Engineer: The target is a carrier domain-containing protein from Actinomycetes.

Target sequence: MQSETQSMIENVARKNLARVLESDVAPGDLDLDTDLAGDYGLTSLNKVVFLMSACDEAGVSLASFTEPDVAGMTTLREVTEALTRHAGEVA

Starting nanobody, numbered sequentially: QLQLVESGGGLVQAGGSMRLSCAASGSIITDLQGWHRQAPGKQRELVAAILGDDTLYDDSVKGRFTISRDNTKNTVYLQMNSLKVEDTAVYYCARVAFVGGGLEEYWGQGTQVTVSS

The predicted pose of the binder on its target:
């Protein structure tokens, strides 16, 4: 388990999510299990922008995410776990 | 195979206006389109994006820049008004779409925008 990598990636995801939300919520105050679309109001546009910037900062290839992956990631926890998985992925 | 070509950049006085264009060859079923910029020594940053009827702007350009598109010409535009020296950068257009099984990024070669005081 790479807890240092997961913590770094969680911070990256929090920062990038906060940037695309219209809320004043600080990155550290974002709830990992709150529904992104329904409760945080994340649009399809903002979700793709969020993933682009989070992947770029975390060193993860955006091509790692399929359409079902993107649709299925409904919480910040799920995004963090997916980014962590792909950051450690070896072919 | 998707190719993106930017045009419209150049030199402009602060307070002026400029319109960038990004023409694409080929088509993709899902298509987020956007503009990014990179100033010397800085990271590339998002300027504006459009998907369907939704738009997103970086706070530094809200009210001054407008993204639009003409699907009949497969072209996206960035109208830049009230330009500031801080807007000086290479501007890249980008598209993001699902291709095969994953999200793919397509980038243009960039066009220089220089705002002089």
């Amino acid at each position: 388990m790479q807890s240092e990598t997961q913590s770094m990636i969680e911070n990256v995801a929090r920062k990038n999510l906060a940037r695309v939300l219209e809320s004043d919520v600080a990155p550290g105050d974002l709830d990992l299990d709150t529904d992104l679309a329904g409760d945080y109001g994340l649009t399809s546009l903002n979700k793709v922008v969020f993933l682009m910037s989070a992947c770029d900062e975390a060193g993860v290839s955006l091509a790692s995410f399929t359409e079902p992956d993107v649709a299925g990631m409904t919480t910040l926890r799920e995004v963090t776990e997916a980014l962590t998985r792909h950051a450690g992925e070896v072919a | 195979q998707l190719q993106l070509v930017e045009s419209g950049g150049g030199l402009v006085q602060a307070g002026g206006s400029m319109r960038l264009s990004c023409a694409a060859s080929g088509s993709i079923i899902t298509d987020l389109q956007g503009w990014h910029r990179q100033a010397p020594g800085k990271q590339r940053e998002l300027v504006a994006a459009i998907l369907g009827d939704d738009t997103l702007y970086d706070d530094s350009v809200k009210g001054r820049f407008t993204i639009s598109r003409d699907n009949t010409k497969n072209t996206v535009y960035l109208q830049m008004n009230s330009l500031k020296v801080e807007d000086t950068a290479v501007y890249y257009c980008a598209r993001v779409a699902f291709v095969g099984g994953g999200l793919e990024e397509y980038w243009g070669q960039g066009t220089q925008v220089t705002v002089s005081s």

Analyst: Every structure and effect on binding here is a computational prediction, not a measurement.

Engineer: What does Asp54Trp/Asp58Tyr in CDR2 do?

Analyst: It ranks far worse than the starting design, our template. Binder Asp54 originally rests against target Leu45, and Asp58 forms a salt bridge with target Arg19. The mutant has no reliable pose. Losing that charge pair may matter, but neither mutation can be blamed alone.

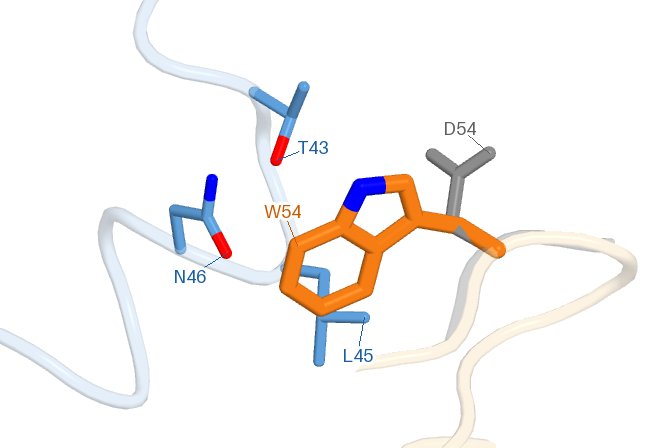
Asp54Trp overlaid on the template's pose, with the old side chain gray, the new one orange, and target Thr43, Leu45 and Asn46 blue. In every panel, a dashed line is a polar contact in that particular model; the text goes by what most predictions agree on, which may be fewer bonds.

Engineer: And Leu103Asn in CDR3?

Analyst: Predicted binding is sharply reduced. The leucine lies against target Leu62, and its backbone hydrogen-bonds to those of target Ala63 and Phe65. With asparagine, the binder cannot be placed confidently, suggesting this spot needs a hydrophobic side chain.

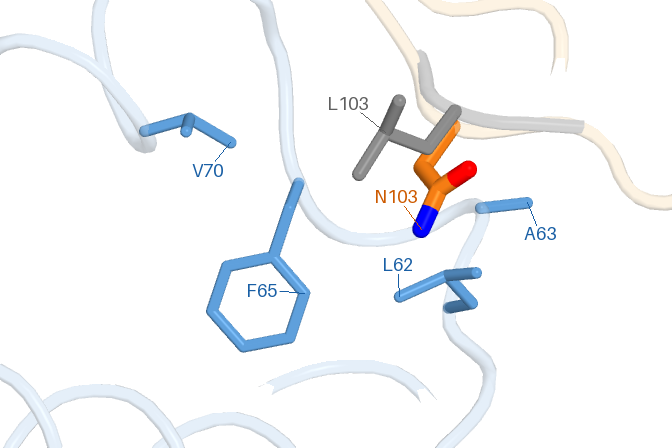
Leu103Asn overlaid on the template's pose, beside target Leu62, Ala63 and Phe65.

Engineer: What about Leu56Arg in CDR2?

Analyst: It outperforms in silico and becomes the template. Arginine keeps leucine's contacts with target Leu45 and Val49, and adds a salt bridge to Glu22, packing against Val20, and hydrogen bonds to Asn46 and the Val20 backbone. Its long stem seems to replace leucine while its charged tip reaches polar partners. Binder Asp54 also gains a hydrogen bond to target Thr43.

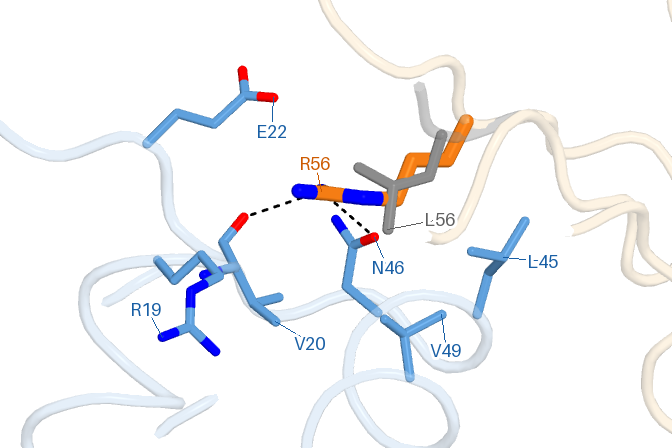
Leu56Arg with target Val20, Glu22, Leu45, Asn46 and Val49.

Engineer: How does Asp54Glu fare?

Analyst: Predicted binding is unchanged. Either acid hydrogen-bonds to target Thr43 and touches Leu45, and glutamate's extra packing against Thr43 brings no evident benefit.

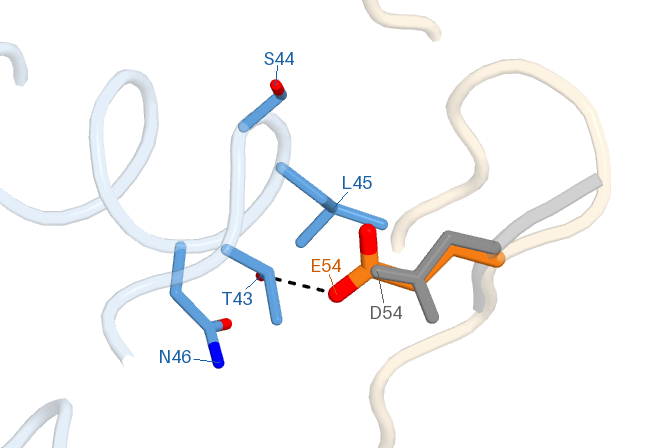
Asp54Glu beside target Thr43 and Leu45.

Engineer: What happens with Gly102His/Glu104Asn in CDR3?

Analyst: The modelled interaction gets stronger, so both mutations join the template. Where glycine only grazed the target, histidine hydrogen-bonds to the backbone of target Ala63 and leans on Thr66. Binder position 104 goes from brushing Ala63 to no consistent contact, while binder Gly101 gains a backbone hydrogen bond with target Glu67. The loop may sit more snugly, though the credit belongs to the pair.

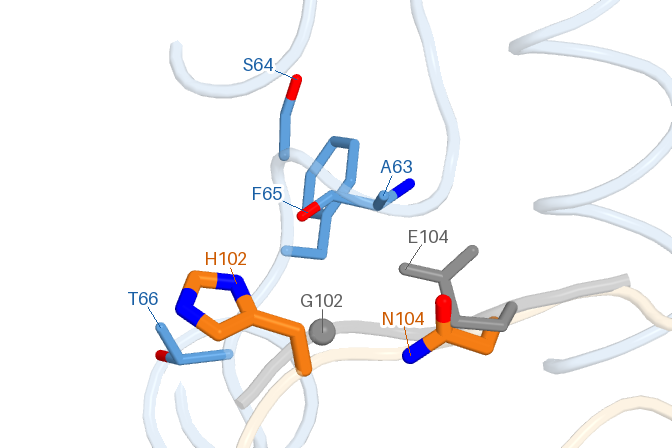
Gly102His/Glu104Asn with target Ala63, Ser64, Phe65 and Thr66.

Engineer: And Glu105Met, further along that loop?

Analyst: It ranks about the same. Methionine keeps the contact with target Leu62 and reaches Met52, and binder His102 settles against target Ala63. The added contacts bring no clear gain, so Glu105 stays.

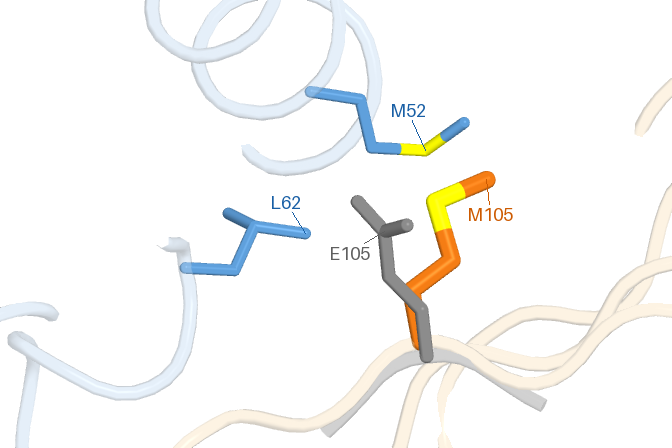
Glu105Met beside target Met52 and Leu62.

Engineer: What does Leu51Ile do in CDR2?

Analyst: It is predicted to destabilize the complex. Leucine fits against target Ser44 and Leu45, whereas isoleucine trades Ser44 for Val48. Both are hydrophobic, so branching nearer the backbone probably fits less well.

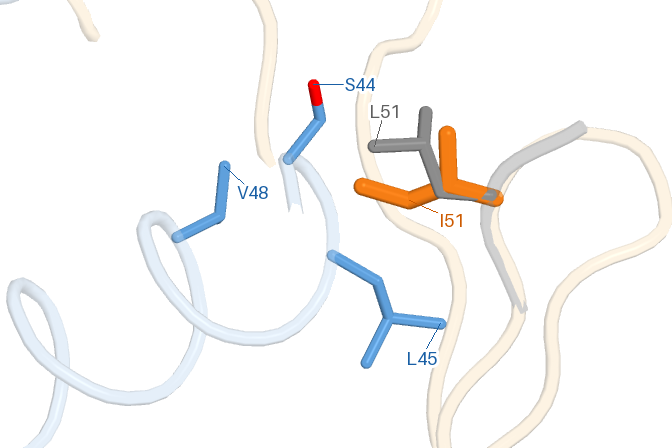
Leu51Ile with target Ser44, Leu45 and Val48.

Engineer: And Thr55Val, also in CDR2?

Analyst: The ranking hardly moves. Both residues merely skim target Leu45, so threonine's hydroxyl appears to matter little.

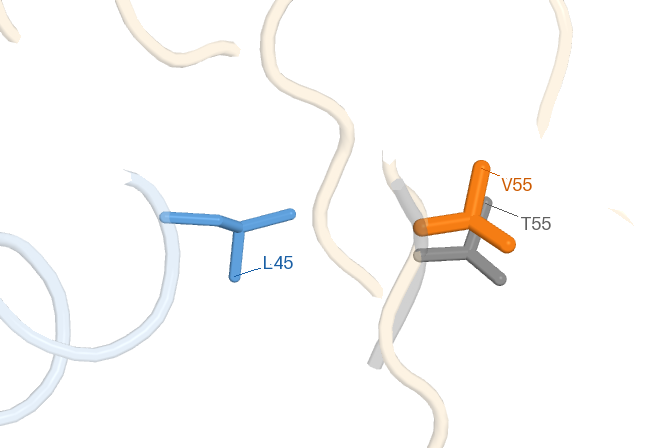
Thr55Val near target Leu45.

Engineer: How about Phe98Arg in CDR3?

Analyst: Predicted binding holds level. Phenylalanine lies across target Thr66, Glu67 and Val70, while arginine contacts only Glu67, forming a salt bridge. Elsewhere, binder Val96 reaches target Leu62, binder Leu51 loses target Ser44, and binder Asp31 comes near the like-charged target Glu67. Gains and losses may cancel.

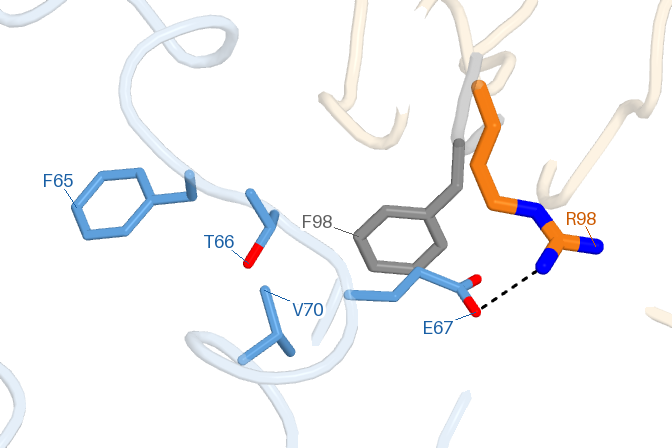
Phe98Arg with target Thr66, Glu67 and Val70.

Engineer: What comes of Arg56Tyr/Gly101Lys, spanning CDR2 and CDR3?

Analyst: It underperforms in silico by a wide margin. Tyrosine retains only target Leu45, giving up arginine's other packing, the Glu22 salt bridge, and hydrogen bonds to Asn46 and the Arg19 and Val20 backbones. Binder Lys101 preserves the backbone bond to target Glu67. That points toward position 56, without isolating it.

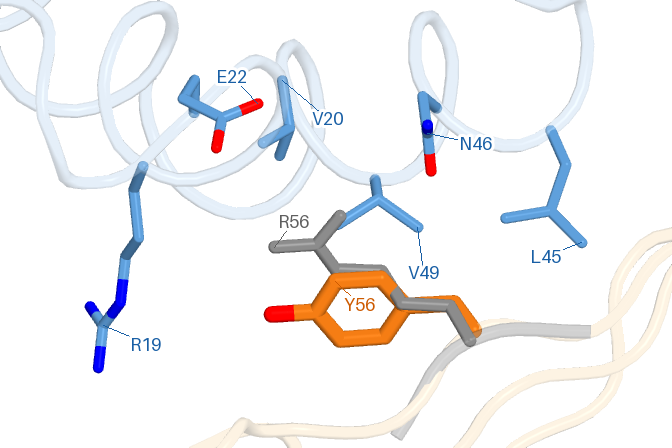
Arg56Tyr with target Arg19, Val20, Glu22, Leu45 and Asn46.

Engineer: And Ile50Leu in CDR2?

Analyst: It performs like the template in silico. Either isomer makes only glancing contact with target Leu45, which may explain why shape matters little here.

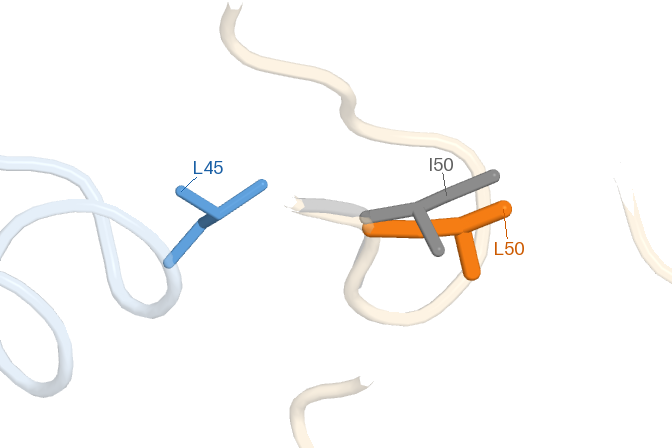
Ile50Leu near target Leu45.

Engineer: What about Val96Ser in CDR3?

Analyst: The modelled interaction gets much weaker. Valine nestles against target Val48 and Met52, which the smaller, polar serine scarcely reaches. Leaving that hydrophobic patch poorly covered is the likely cost, even though binder His102 picks up packing against target Ala63.

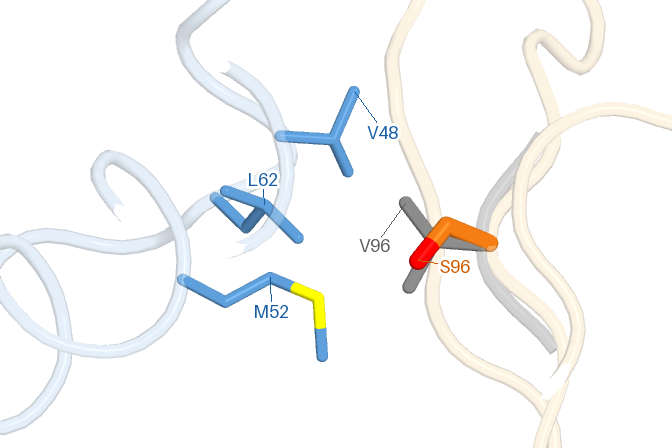
Val96Ser with target Val48, Met52 and Leu62.

Engineer: How does Tyr57Gly/Gly101Ala, in CDR2 and CDR3, compare?

Analyst: It ranks worse. Binder position 57 only brushes target Glu22 either way, but Ala101 loses the backbone bond to target Glu67, and binder Arg56 loses its bond to the backbone of target Arg19. Adding or removing glycine can alter a loop's shape, so either mutation could be responsible.

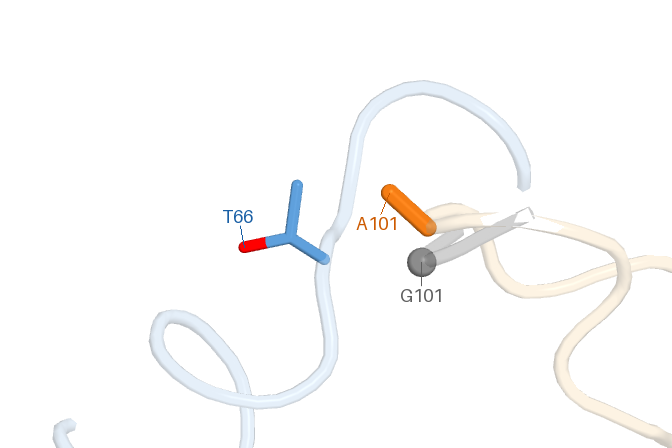
Gly101Ala beside target Thr66.

Engineer: And Gln33Met in CDR1?

Analyst: Predicted binding is improved, and this mutant becomes the template. Neither residue makes sustained contact with the target, so the contacts don't explain the gain.

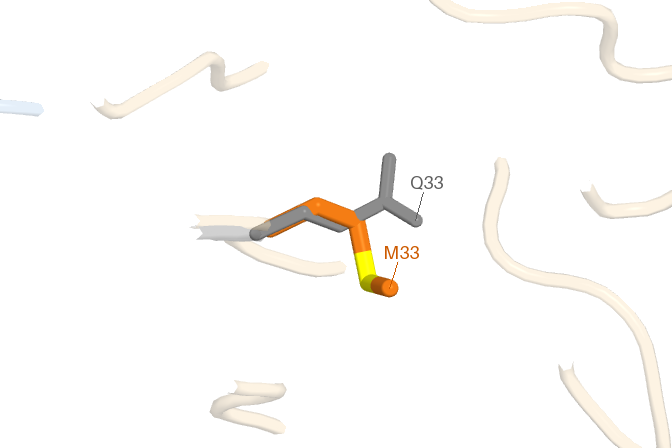
Gln33Met, with no target residue close enough to draw.

Engineer: What does Leu32Val do next door?

Analyst: It ranks alongside the template. The shorter valine still meets target Leu45 and Val48, although binder Arg56 slips off Leu45.

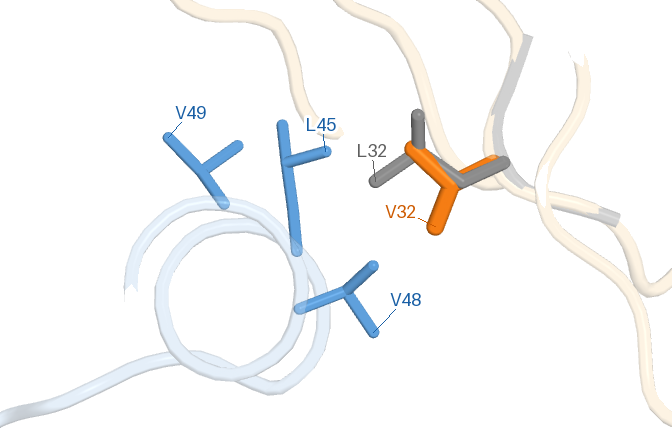
Leu32Val with target Leu45, Val48 and Val49.

Engineer: And Leu32Met?

Analyst: The modelled interaction is about as strong as the template's. Methionine also covers target Leu45 and Val48, with the same loss at binder Arg56. The position seems to accept several hydrophobic shapes, and leucine stays.

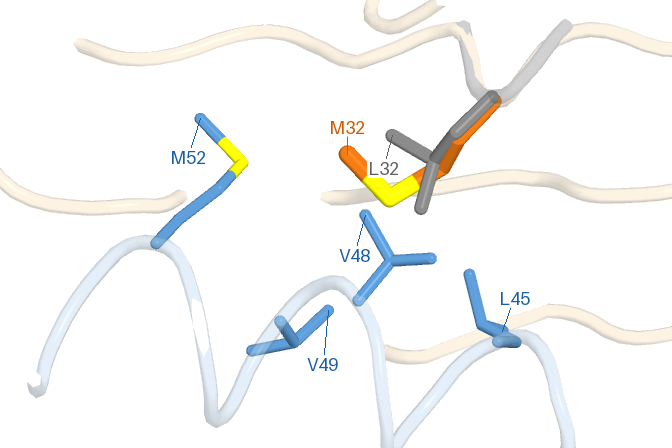
Leu32Met with target Leu45, Val48, Val49 and Met52.

Engineer: Back in CDR3, what about Phe98Tyr?

Analyst: It is predicted to destabilize the complex severely. Phenylalanine's packing against target Thr66, Glu67 and Val70 gives way to an uncertain pose. Since arginine is tolerated, polarity alone is an unlikely cause. Perhaps a hydroxyl on a rigid ring has no room.

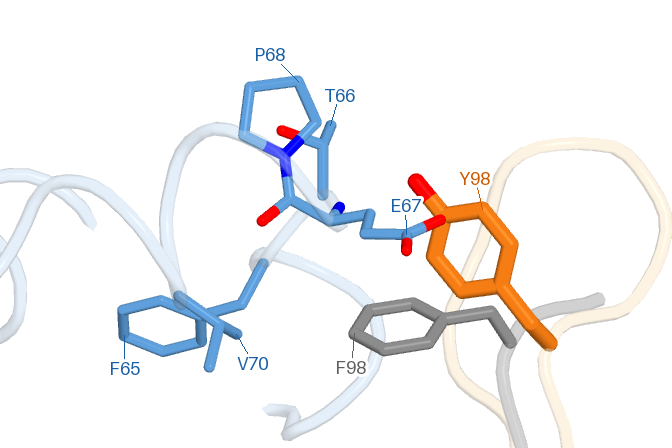
Phe98Tyr overlaid on the template's pose, beside target Thr66, Glu67, Pro68 and Val70.

Engineer: And Phe98Leu?

Analyst: Predicted binding is essentially unchanged. Leucine keeps only target Glu67, but binder Val96 now reaches target Leu62 and binder Leu103 reaches target Val70. These neighbours may compensate for the missing ring.

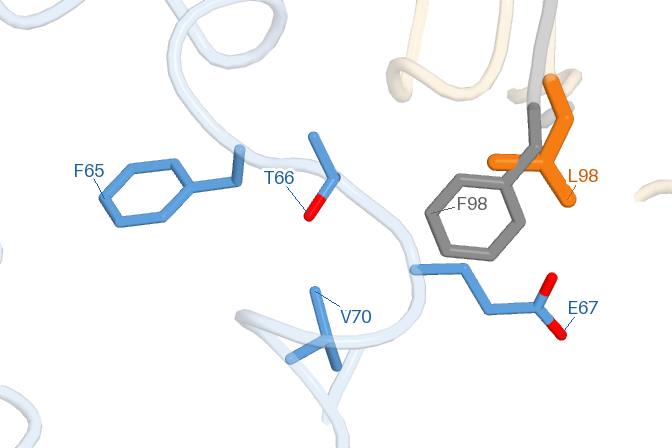
Phe98Leu with target Thr66, Glu67 and Val70.

Engineer: How does Asn104Met in CDR3 fare?

Analyst: It roughly matches the template in silico and is not kept. Methionine rests against target Ala63, which asparagine only grazes, but this contact appears to add little.

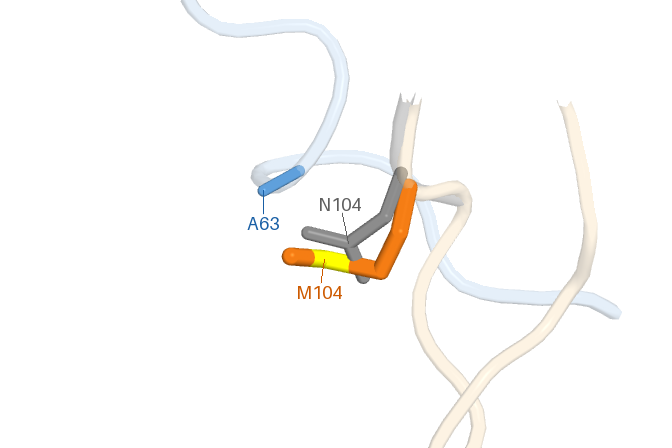
Asn104Met beside target Ala63.

Engineer: Which design is best overall?

Analyst: The one carrying Gln33Met/Leu56Arg/Gly102His/Glu104Asn. It ranks far better than the start, and its interface is confidently predicted.

Its sequence: QLQLVESGGGLVQAGGSMRLSCAASGSIITDLMGWHRQAPGKQRELVAAILGDDTRYDDSVKGRFTISRDNTKNTVYLQMNSLKVEDTAVYYCARVAFVGGHLNEYWGQGTQVTVSS

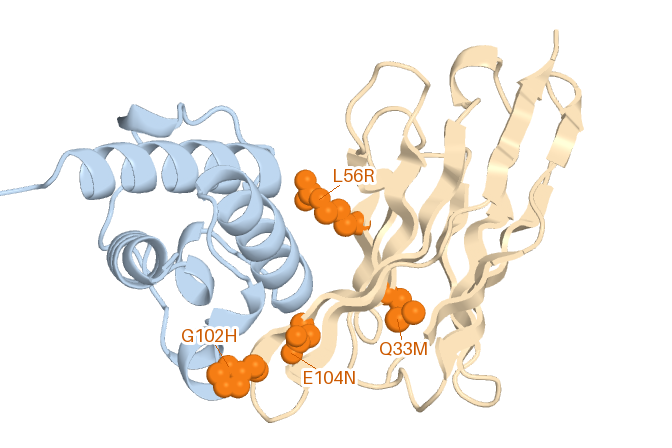
The whole final complex, with the target pale blue, the binder pale orange, and side chains that differ from the start as orange spheres.

Engineer: What does this target want from a binder?

Analyst: The predictions favor hydrophobic cover for the target's helical Leu45, Val48, Val49, Met52 and Leu62, supplied by binder Leu32, framework Leu46, Leu51, Val96 and Leu103. Position 32 also accepts valine or methionine, while 51 prefers leucine to isoleucine.

Around that patch, they favor well-placed polar groups. Binder Arg56 reaches target Glu22, Asn46 and nearby backbone, and an acid at 54 meets target Thr43. In CDR3, Gly101, His102 and Leu103 hydrogen-bond to the target's backbone from Ala63 to Glu67. Binder position 98 takes phenylalanine, leucine or arginine, and methionine is favored at 33 for reasons the contacts don't reveal.

The predictions argue against serine at 96, asparagine at 103 and tyrosine at 98. The double mutants also suggest, less certainly, keeping Arg56, leaving Tyr57 and Gly101 alone, and not replacing both CDR2 acids at 54 and 58 with aromatics.